Mutational analysis of a nanobody designed against the acetolactate synthase small subunit

The target is the acetolactate synthase small subunit from Methanosphaera sp.

Target sequence: KLIEVIKVREMKPEQTIRRQLALLKIHAPTEQDKSEIIQYTNIFRGHVIDVTPKTITIEITGNPDKINALMDLLRPYGIKETAKTGITALTRGQKTL

Starting nanobody, numbered sequentially along the chain: QVQLVESGGGLVQSGDSLRLSCTASGRSLDIYRMGWYRQAPGKRRELVADIQSDGSTFYADSVKGRFTISRDNTKDTVYLQMNSLKPEDTAVYYCNALDKSEEELYWGKGTQVTVSS

In silico complex, binder last:
């Protein structure tokens, strides 16, 4: 069934808190690859969720710019799978939408 | 709003030095890390150097020994001292910052560095 849209307003990025969660499965066949990927993950305050002989899966949360920046760094290794939530947003401060 | 303002770019000769600076301003004062990225025409943006609030640093292999990142936490300012510059260092250099409390990453608008032979 259709859901009635009650209120829609444009939200400017600088006026909002935006969050997204991503899980990234990265090709990491060597220990050197794993070490490098873990270092980048720590720089971005992400978390290693799973490790196999050939892959590392990480979790990262934050705004889209943060997630995209980490993905760009990891792209040379090969991002085998990604799963992202939609963006959840609220206005900053005491102002309500 | 958090804004990052870069300065210090320009045109220099191979072997010269430049010092870039970037100041974060706005509502957030709890910055976890600041860093420098660069993007040459037709290439992907790459991480150059990173410094955390505790002073821990990271450098890309291509700049180790030539570039030094430092930070003034009292001014929310990060510096990149670039020595022994090469034509391959030519790029737009971008500052970024990761806000600890809100887990948001912010980018500056970039400053051009051009190194001629």
């Amino acid at each position: 069934k259709l859901i009635e849209v009650i209120k829609v307003r444009e939200m400017k990025p600088e006026q909002t808190i935006r969050r997204q969660l991503a899980l990234l499965k990265i090709h990491a066949p060597t220990e050197q690859d794993k070490s490098e990927i873990i270092q980048y993950t720590n720089i971005f305050r992400g978390h290693v969720i799973d490790v196999t002989p050939k892959t590392i899966t990480i979790e990262i949360t934050g705004n889209p710019d943060k997630i995209n920046a980490l993905m760009d760094l990891l792209r040379p290794y090969g991002i085998k799978e990604t799963a992202k939530t939609g963006i959840t947003a609220l206005t900053r401060g005491q102002k309500t939408l | 709003q958090v804004q990052l303002v870069e300065s210090g770019g320009g045109l220099v000769q191979s072997g010269d030095s430049l010092r870039l600076s970037c100041t974060a301003s706005g509502r957030s004062l709890d910055i976890y890390r600041m860093g420098w990225y660069r993007q040459a025409p037709g290439k992907r943006r790459e991480l150059v150097a990173d410094i955390q609030s505790d002073g821990s640093t990271f450098y890309a292999d291509s700049v180790k020994g030539r570039f030094t990142i430092s930070r003034d936490n009292t001014k929310d300012t990060v510096y990149l001292q670039m020595n022994s510059l090469k034509p391959e260092d030519t790029a737009v250099y971008y500052c970024n910052a990761l806000d600890k409390s809100e887990e948001e990453l912010y980018w500056g608008k970039g400053t051009q560095v051009t190194v001629s032979s």

All structures and binding effects described here are computed predictions, untested by experiment.

The first candidate mutates binder lysine 100 to glutamine and glutamate 103 to aspartate, which is predicted to diminish binding. In the starting design's CDR3 loop, Lys100 grazes target Arg45, while Glu103 forms salt bridges with target Arg45 and Lys66 and a backbone hydrogen bond with target Asn63. The candidate has no reliable modeled position, so the cause is unresolved. The starting sequence remains the working design.

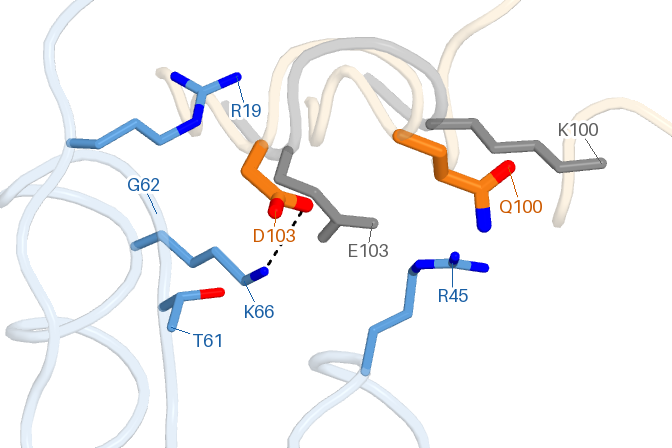
Binder glutamate 103 to aspartate and lysine 100 to glutamine near target Arg45 and Lys66, with old side chains gray, new ones orange and target residues blue. These views use one predicted model apiece and draw its polar contacts as dashes; the text goes by what most predictions agree on, which may be fewer bonds.

Mutating tyrosine 32 to lysine in CDR1 and leucine 105 to phenylalanine in CDR3 is also predicted to diminish binding. Binder Tyr32 originally rests against target Arg45, and Leu105 against target Phe44, Asp65 and Lys66. No dependable complex emerges, leaving charge repulsion at 32 and crowding at 105 as conjectures.

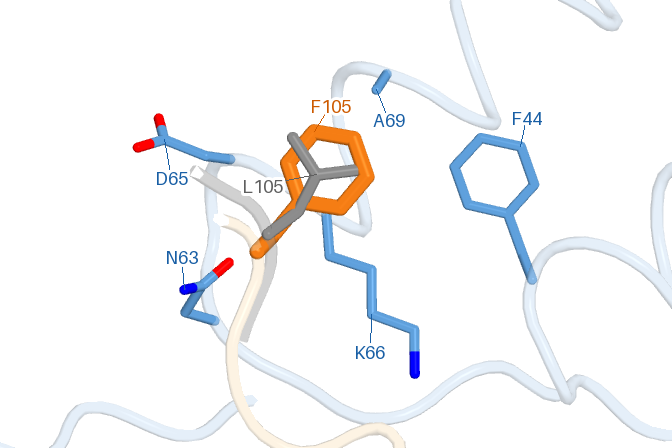
Binder leucine 105 to phenylalanine beside target Phe44, Asp65 and Lys66.

Lysine 100 to tyrosine with leucine 105 to alanine, both in CDR3, is predicted to boost binding greatly. Binder Tyr100 lies against target Arg45 and hydrogen bonds to the backbone of target Ile43, while Ala105 retains contact with target Phe44 and Lys66. The nanobody shifts: its framework Tyr37 meets target Tyr40, and its Arg44 forms a salt bridge with target Asp33 and touches target Tyr77. Binder Arg27 leaves the like-charged target Arg92, and binder Gln1 and Tyr32 lose contacts. An aromatic ring plausibly suits arginine better than lysine does, and alanine may allow the repositioning, but their effects are not separable. This becomes the working design.

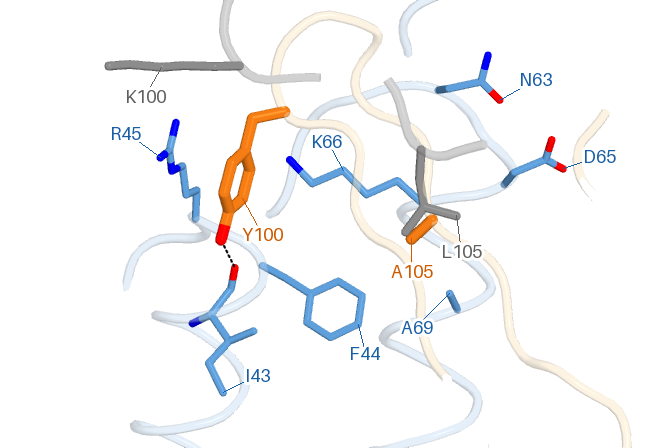
Binder leucine 105 to alanine and lysine 100 to tyrosine with target Ile43, Phe44, Arg45 and Lys66.

The next candidate changes leucine 98 to aspartate and tyrosine 106 to asparagine in CDR3, and predicted binding diminishes sharply. Binder Leu98 normally covers target Ile43 and Phe44, whereas Tyr106 only brushes target Asp65. The candidate cannot be placed reliably, but a charge against that hydrophobic patch is a likely liability.

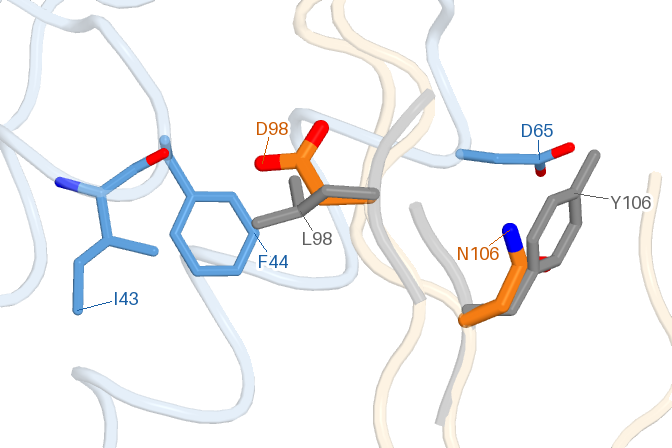
Binder leucine 98 to aspartate and tyrosine 106 to asparagine, overlaid on the earlier design's pose, with target Ile43, Phe44 and Asp65.

Combining leucine 98 to tyrosine with alanine 105 to tryptophan is predicted to diminish binding severely. Both original binder residues touch target Phe44, so two larger rings may overfill this space, although no trustworthy arrangement is available to confirm it.

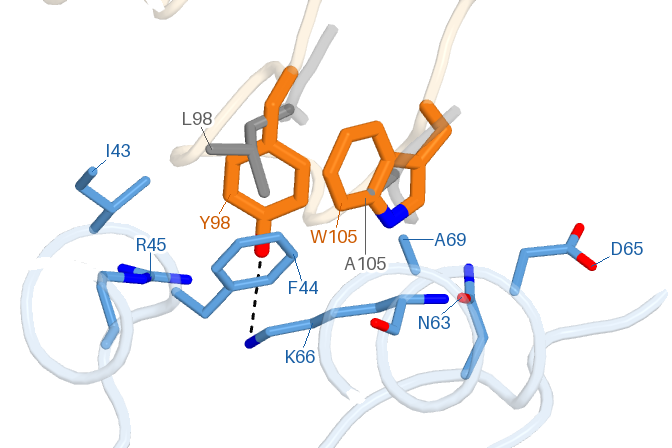
Binder alanine 105 to tryptophan and leucine 98 to tyrosine around target Phe44 and Lys66.

Phenylalanine 58 to isoleucine in CDR2, paired with glutamate 104 to serine in CDR3, is predicted to boost binding. As before, binder residue 58 skims target Gln39 and residue 104 rests on target Asn63, so local contacts do not explain the gain. Nearby, target Arg45 gains a hydrogen bond with the backbone of binder Tyr100 and a salt bridge with binder Glu103, which loses its packing against target Lys66. Both mutations enter the working design.

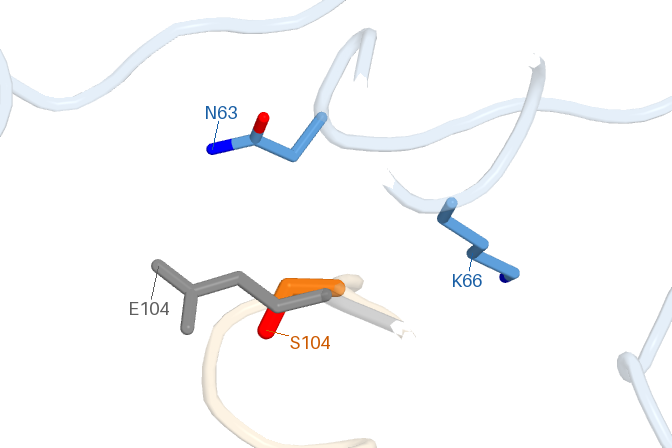
Binder glutamate 104 to serine near target Asn63 and Lys66.

With leucine 98 to tyrosine and tyrosine 100 to aspartate, predicted binding diminishes greatly. Binder Tyr98 keeps target Phe44 but leaves Ile43, reaching Arg45 and hydrogen bonding to Lys66. Binder Asp100 exchanges the tyrosine's packing and hydrogen bonds for a salt bridge with target Arg45. The new polar contacts apparently fail to compensate.

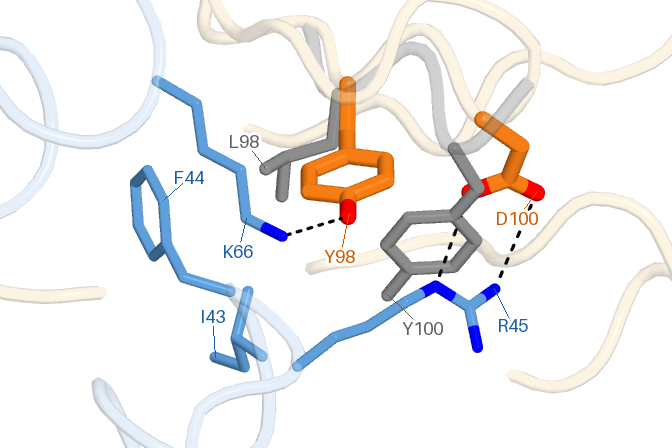
Binder leucine 98 to tyrosine and tyrosine 100 to aspartate with target Ile43, Phe44, Arg45 and Lys66.

Changing serine 53 to proline in CDR2 and glutamate 103 to aspartate in CDR3 is predicted to boost binding. Neither residue at 53 contacts the target consistently. Binder Asp103 keeps the salt bridges to target Arg45 and Lys66 and adds one to Arg19, suggesting that the shorter acid fits this basic cluster. Binder Leu47 gains contact with target Ile43, while binder Tyr100 loses its hydrogen bonds. Since Asp103 also appears in the unfavorable first candidate, any benefit may depend on context, and proline may contribute. The working design takes both mutations.

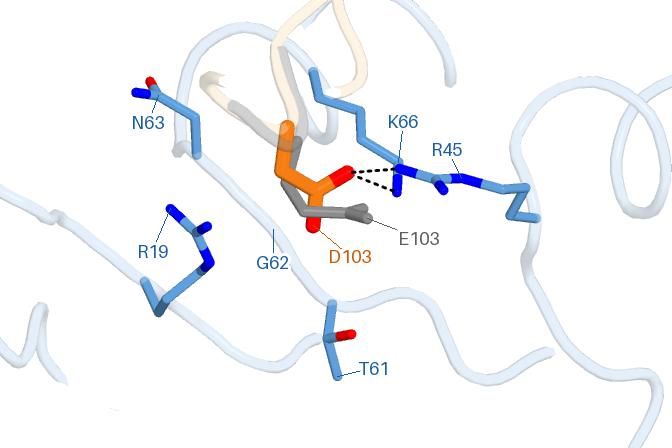
Binder glutamate 103 to aspartate among target Arg19, Arg45 and Lys66.

Tyrosine 100 to valine with glutamate 102 to glutamine in CDR3 is predicted to diminish binding. Binder Val100 scarcely reaches target Arg45, and Gln102 replaces a salt bridge to target Arg92 with a hydrogen bond. Either the lost ring or the lost charge could be responsible.

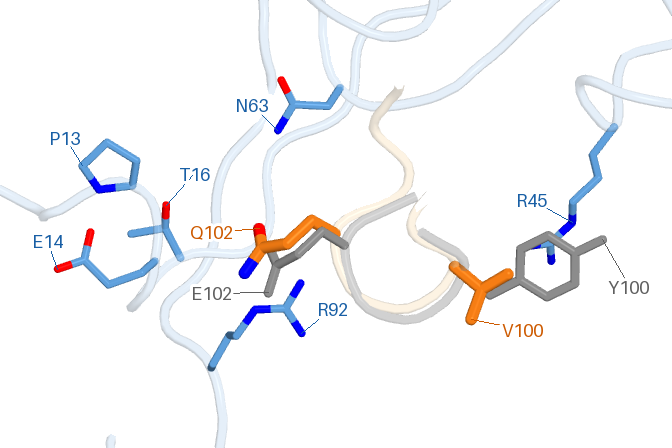
Binder glutamate 102 to glutamine and tyrosine 100 to valine near target Arg45 and Arg92.

Arginine 33 to serine in CDR1, together with tyrosine 100 to glutamate, diminishes predicted binding. Binder Ser33 gives up most of the arginine's contact with target Ile43. Binder Glu100 forms a salt bridge with target Arg45, but binder Asp103 loses its own, suggesting that the acids compete. The bridge from binder Arg44 to target Asp33 also disappears.

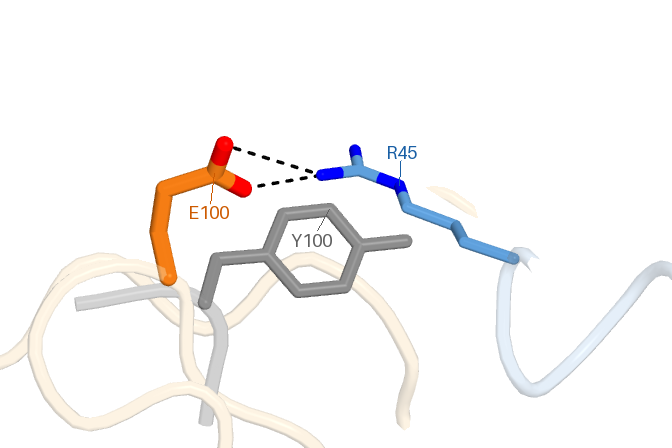
Binder tyrosine 100 to glutamate beside target Arg45.

A candidate carrying tyrosine 100 to tryptophan and aspartate 103 to tyrosine is predicted to diminish binding strongly. Binder Trp100 trades packing against target Arg45 for a backbone hydrogen bond. Binder Tyr103 preserves the backbone bond to target Asn63 but forfeits the aspartate's salt bridges, plausibly a major cost.

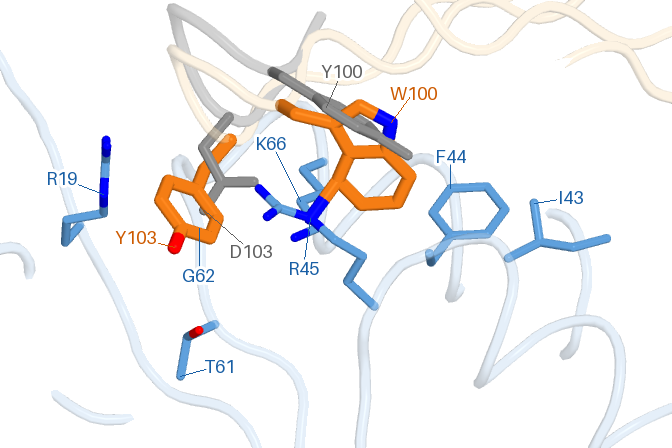
Binder aspartate 103 to tyrosine and tyrosine 100 to tryptophan with target Arg19, Arg45 and Lys66.

Mutating arginine 33 to glutamine and glutamate 102 to glutamine leaves predicted binding essentially unchanged. Binder Gln33 hydrogen bonds to the backbone of target Ile43 in place of packing against it. Target Arg92 loses its salt bridge but gains a hydrogen bond with the backbone of binder Ser101. The charge at 102 thus seems dispensable, implicating Val100 in the earlier decline, unless Gln33 compensates here. The working design stays as it is.

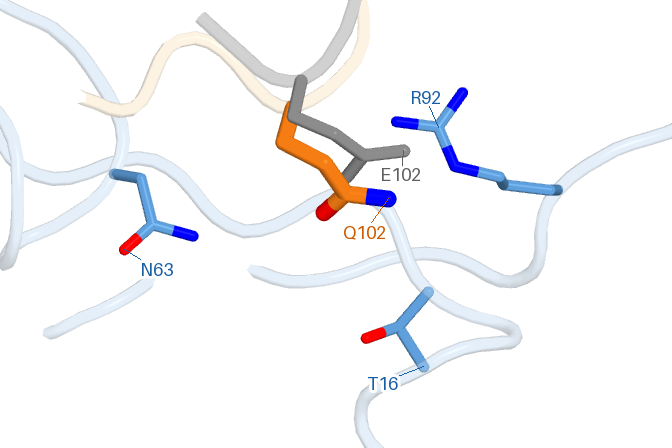
Binder glutamate 102 to glutamine near target Thr16, Asn63 and Arg92.

Aspartate 50 to threonine in CDR2 with alanine 105 to asparagine is predicted to diminish binding steeply. Binder Asp50 has only marginal contact with target Ile43, whereas Ala105 sits against target Phe44 and Lys66. A larger, polar residue may fit poorly at 105, but the modeled complex is too uncertain to tell.

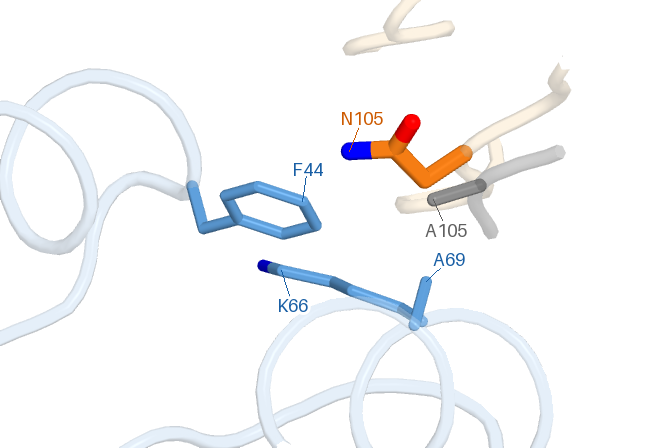
Binder alanine 105 to asparagine beside target Phe44, Lys66 and Ala69.

Pairing arginine 33 to glycine with tyrosine 100 to glutamate is predicted to diminish binding. Binder Gly33 loses hold of target Ile43, and Glu100 again replaces binder Asp103 as the salt-bridge partner of target Arg45, consistent with competition. Binder Trp107 also loses its hydrogen bond to the backbone of target Ala69.

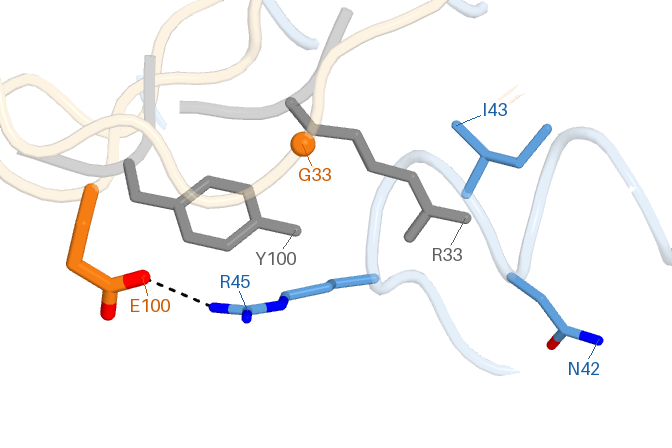
Binder tyrosine 100 to glutamate and arginine 33 to glycine with target Asn42, Ile43 and Arg45.

For arginine 33 to asparagine with serine 104 to valine, predicted binding diminishes sharply. Binder Asn33 hardly reaches target Ile43, while Val104 touches target Asp65 as well as Asn63. Despite added packing elsewhere, the salt bridges from binder Arg44 to target Asp33 and from binder Asp103 to target Arg45 break. A branched, nonpolar residue may unsettle the loop on this polar surface, though the same bridges break in the Ser33 candidate.

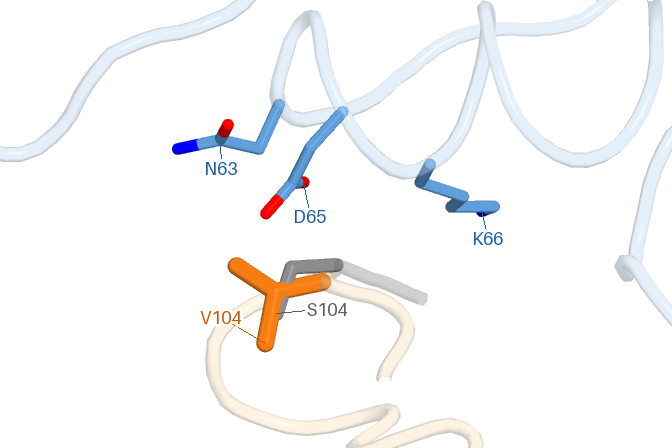
Binder serine 104 to valine near target Asn63, Asp65 and Lys66.

Introducing aspartate 50 to tyrosine and serine 104 to tyrosine is predicted to diminish binding greatly. Large rings replace small binder residues beside target Ile43 and Asn63, respectively. Crowding is plausible, but no credible binding geometry is obtained.

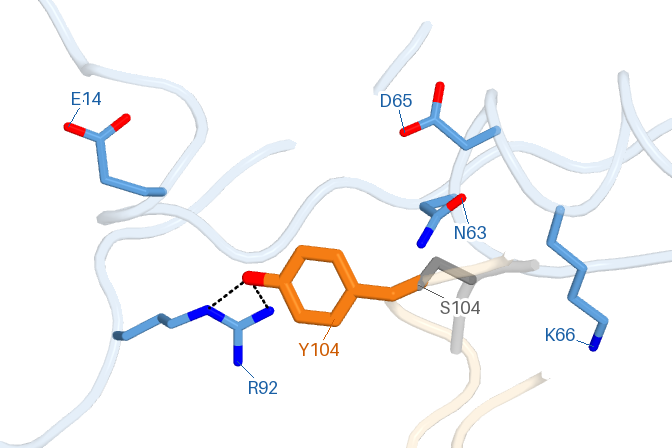
Binder serine 104 to tyrosine with target Asn63, Asp65 and Lys66.

The best design overall carries serine 53 to proline, phenylalanine 58 to isoleucine, lysine 100 to tyrosine, glutamate 103 to aspartate, glutamate 104 to serine and leucine 105 to alanine. Its interface is modeled with confidence, and its predicted binding is far better than that of the starting nanobody.

Final sequence: QVQLVESGGGLVQSGDSLRLSCTASGRSLDIYRMGWYRQAPGKRRELVADIQPDGSTIYADSVKGRFTISRDNTKDTVYLQMNSLKPEDTAVYYCNALDYSEDSAYWGKGTQVTVSS

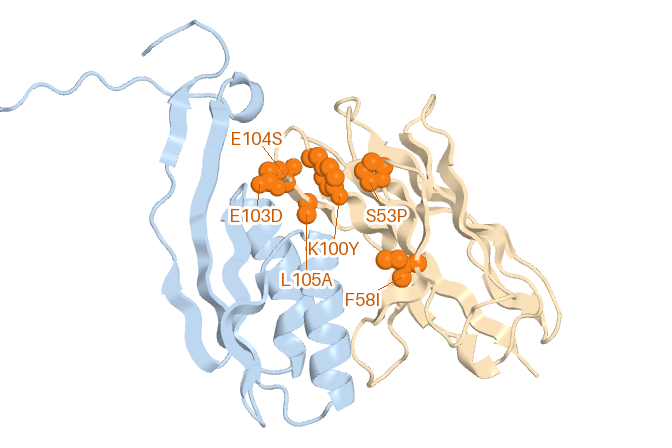
The final complex, with the target pale blue, the binder pale orange and side chains that differ from the start as orange spheres.

Against this target, the predictions favor a CDR3 with an aliphatic Leu98 on target Ile43 and Phe44, Tyr100 against target Arg45, and an acid at 103 among target Arg19, Arg45 and Lys66. Small residues follow, with binder Ser104 on target Asn63 and binder Ala105 against target Phe44 and Lys66. Binder Glu102 pairs with target Arg92, although its charge appears less important. Outside CDR3, a long side chain at binder position 33 reaches target Ile43. Framework Tyr37, Leu47 and Trp107 cover the target surface around Tyr40, Ile43 and Leu73, and framework Arg44 pairs with target Asp33 and Glu36.

Because every mutation comes paired with another, individual preferences remain inferences. The predictions disfavor candidates with aspartate or tyrosine at 98, acids or valine at 100, a short residue at 33, loss of the acid at 103, valine or tyrosine at 104, or a bulky or polar residue at 105. They give little support to adding a salt bridge at the expense of existing packing.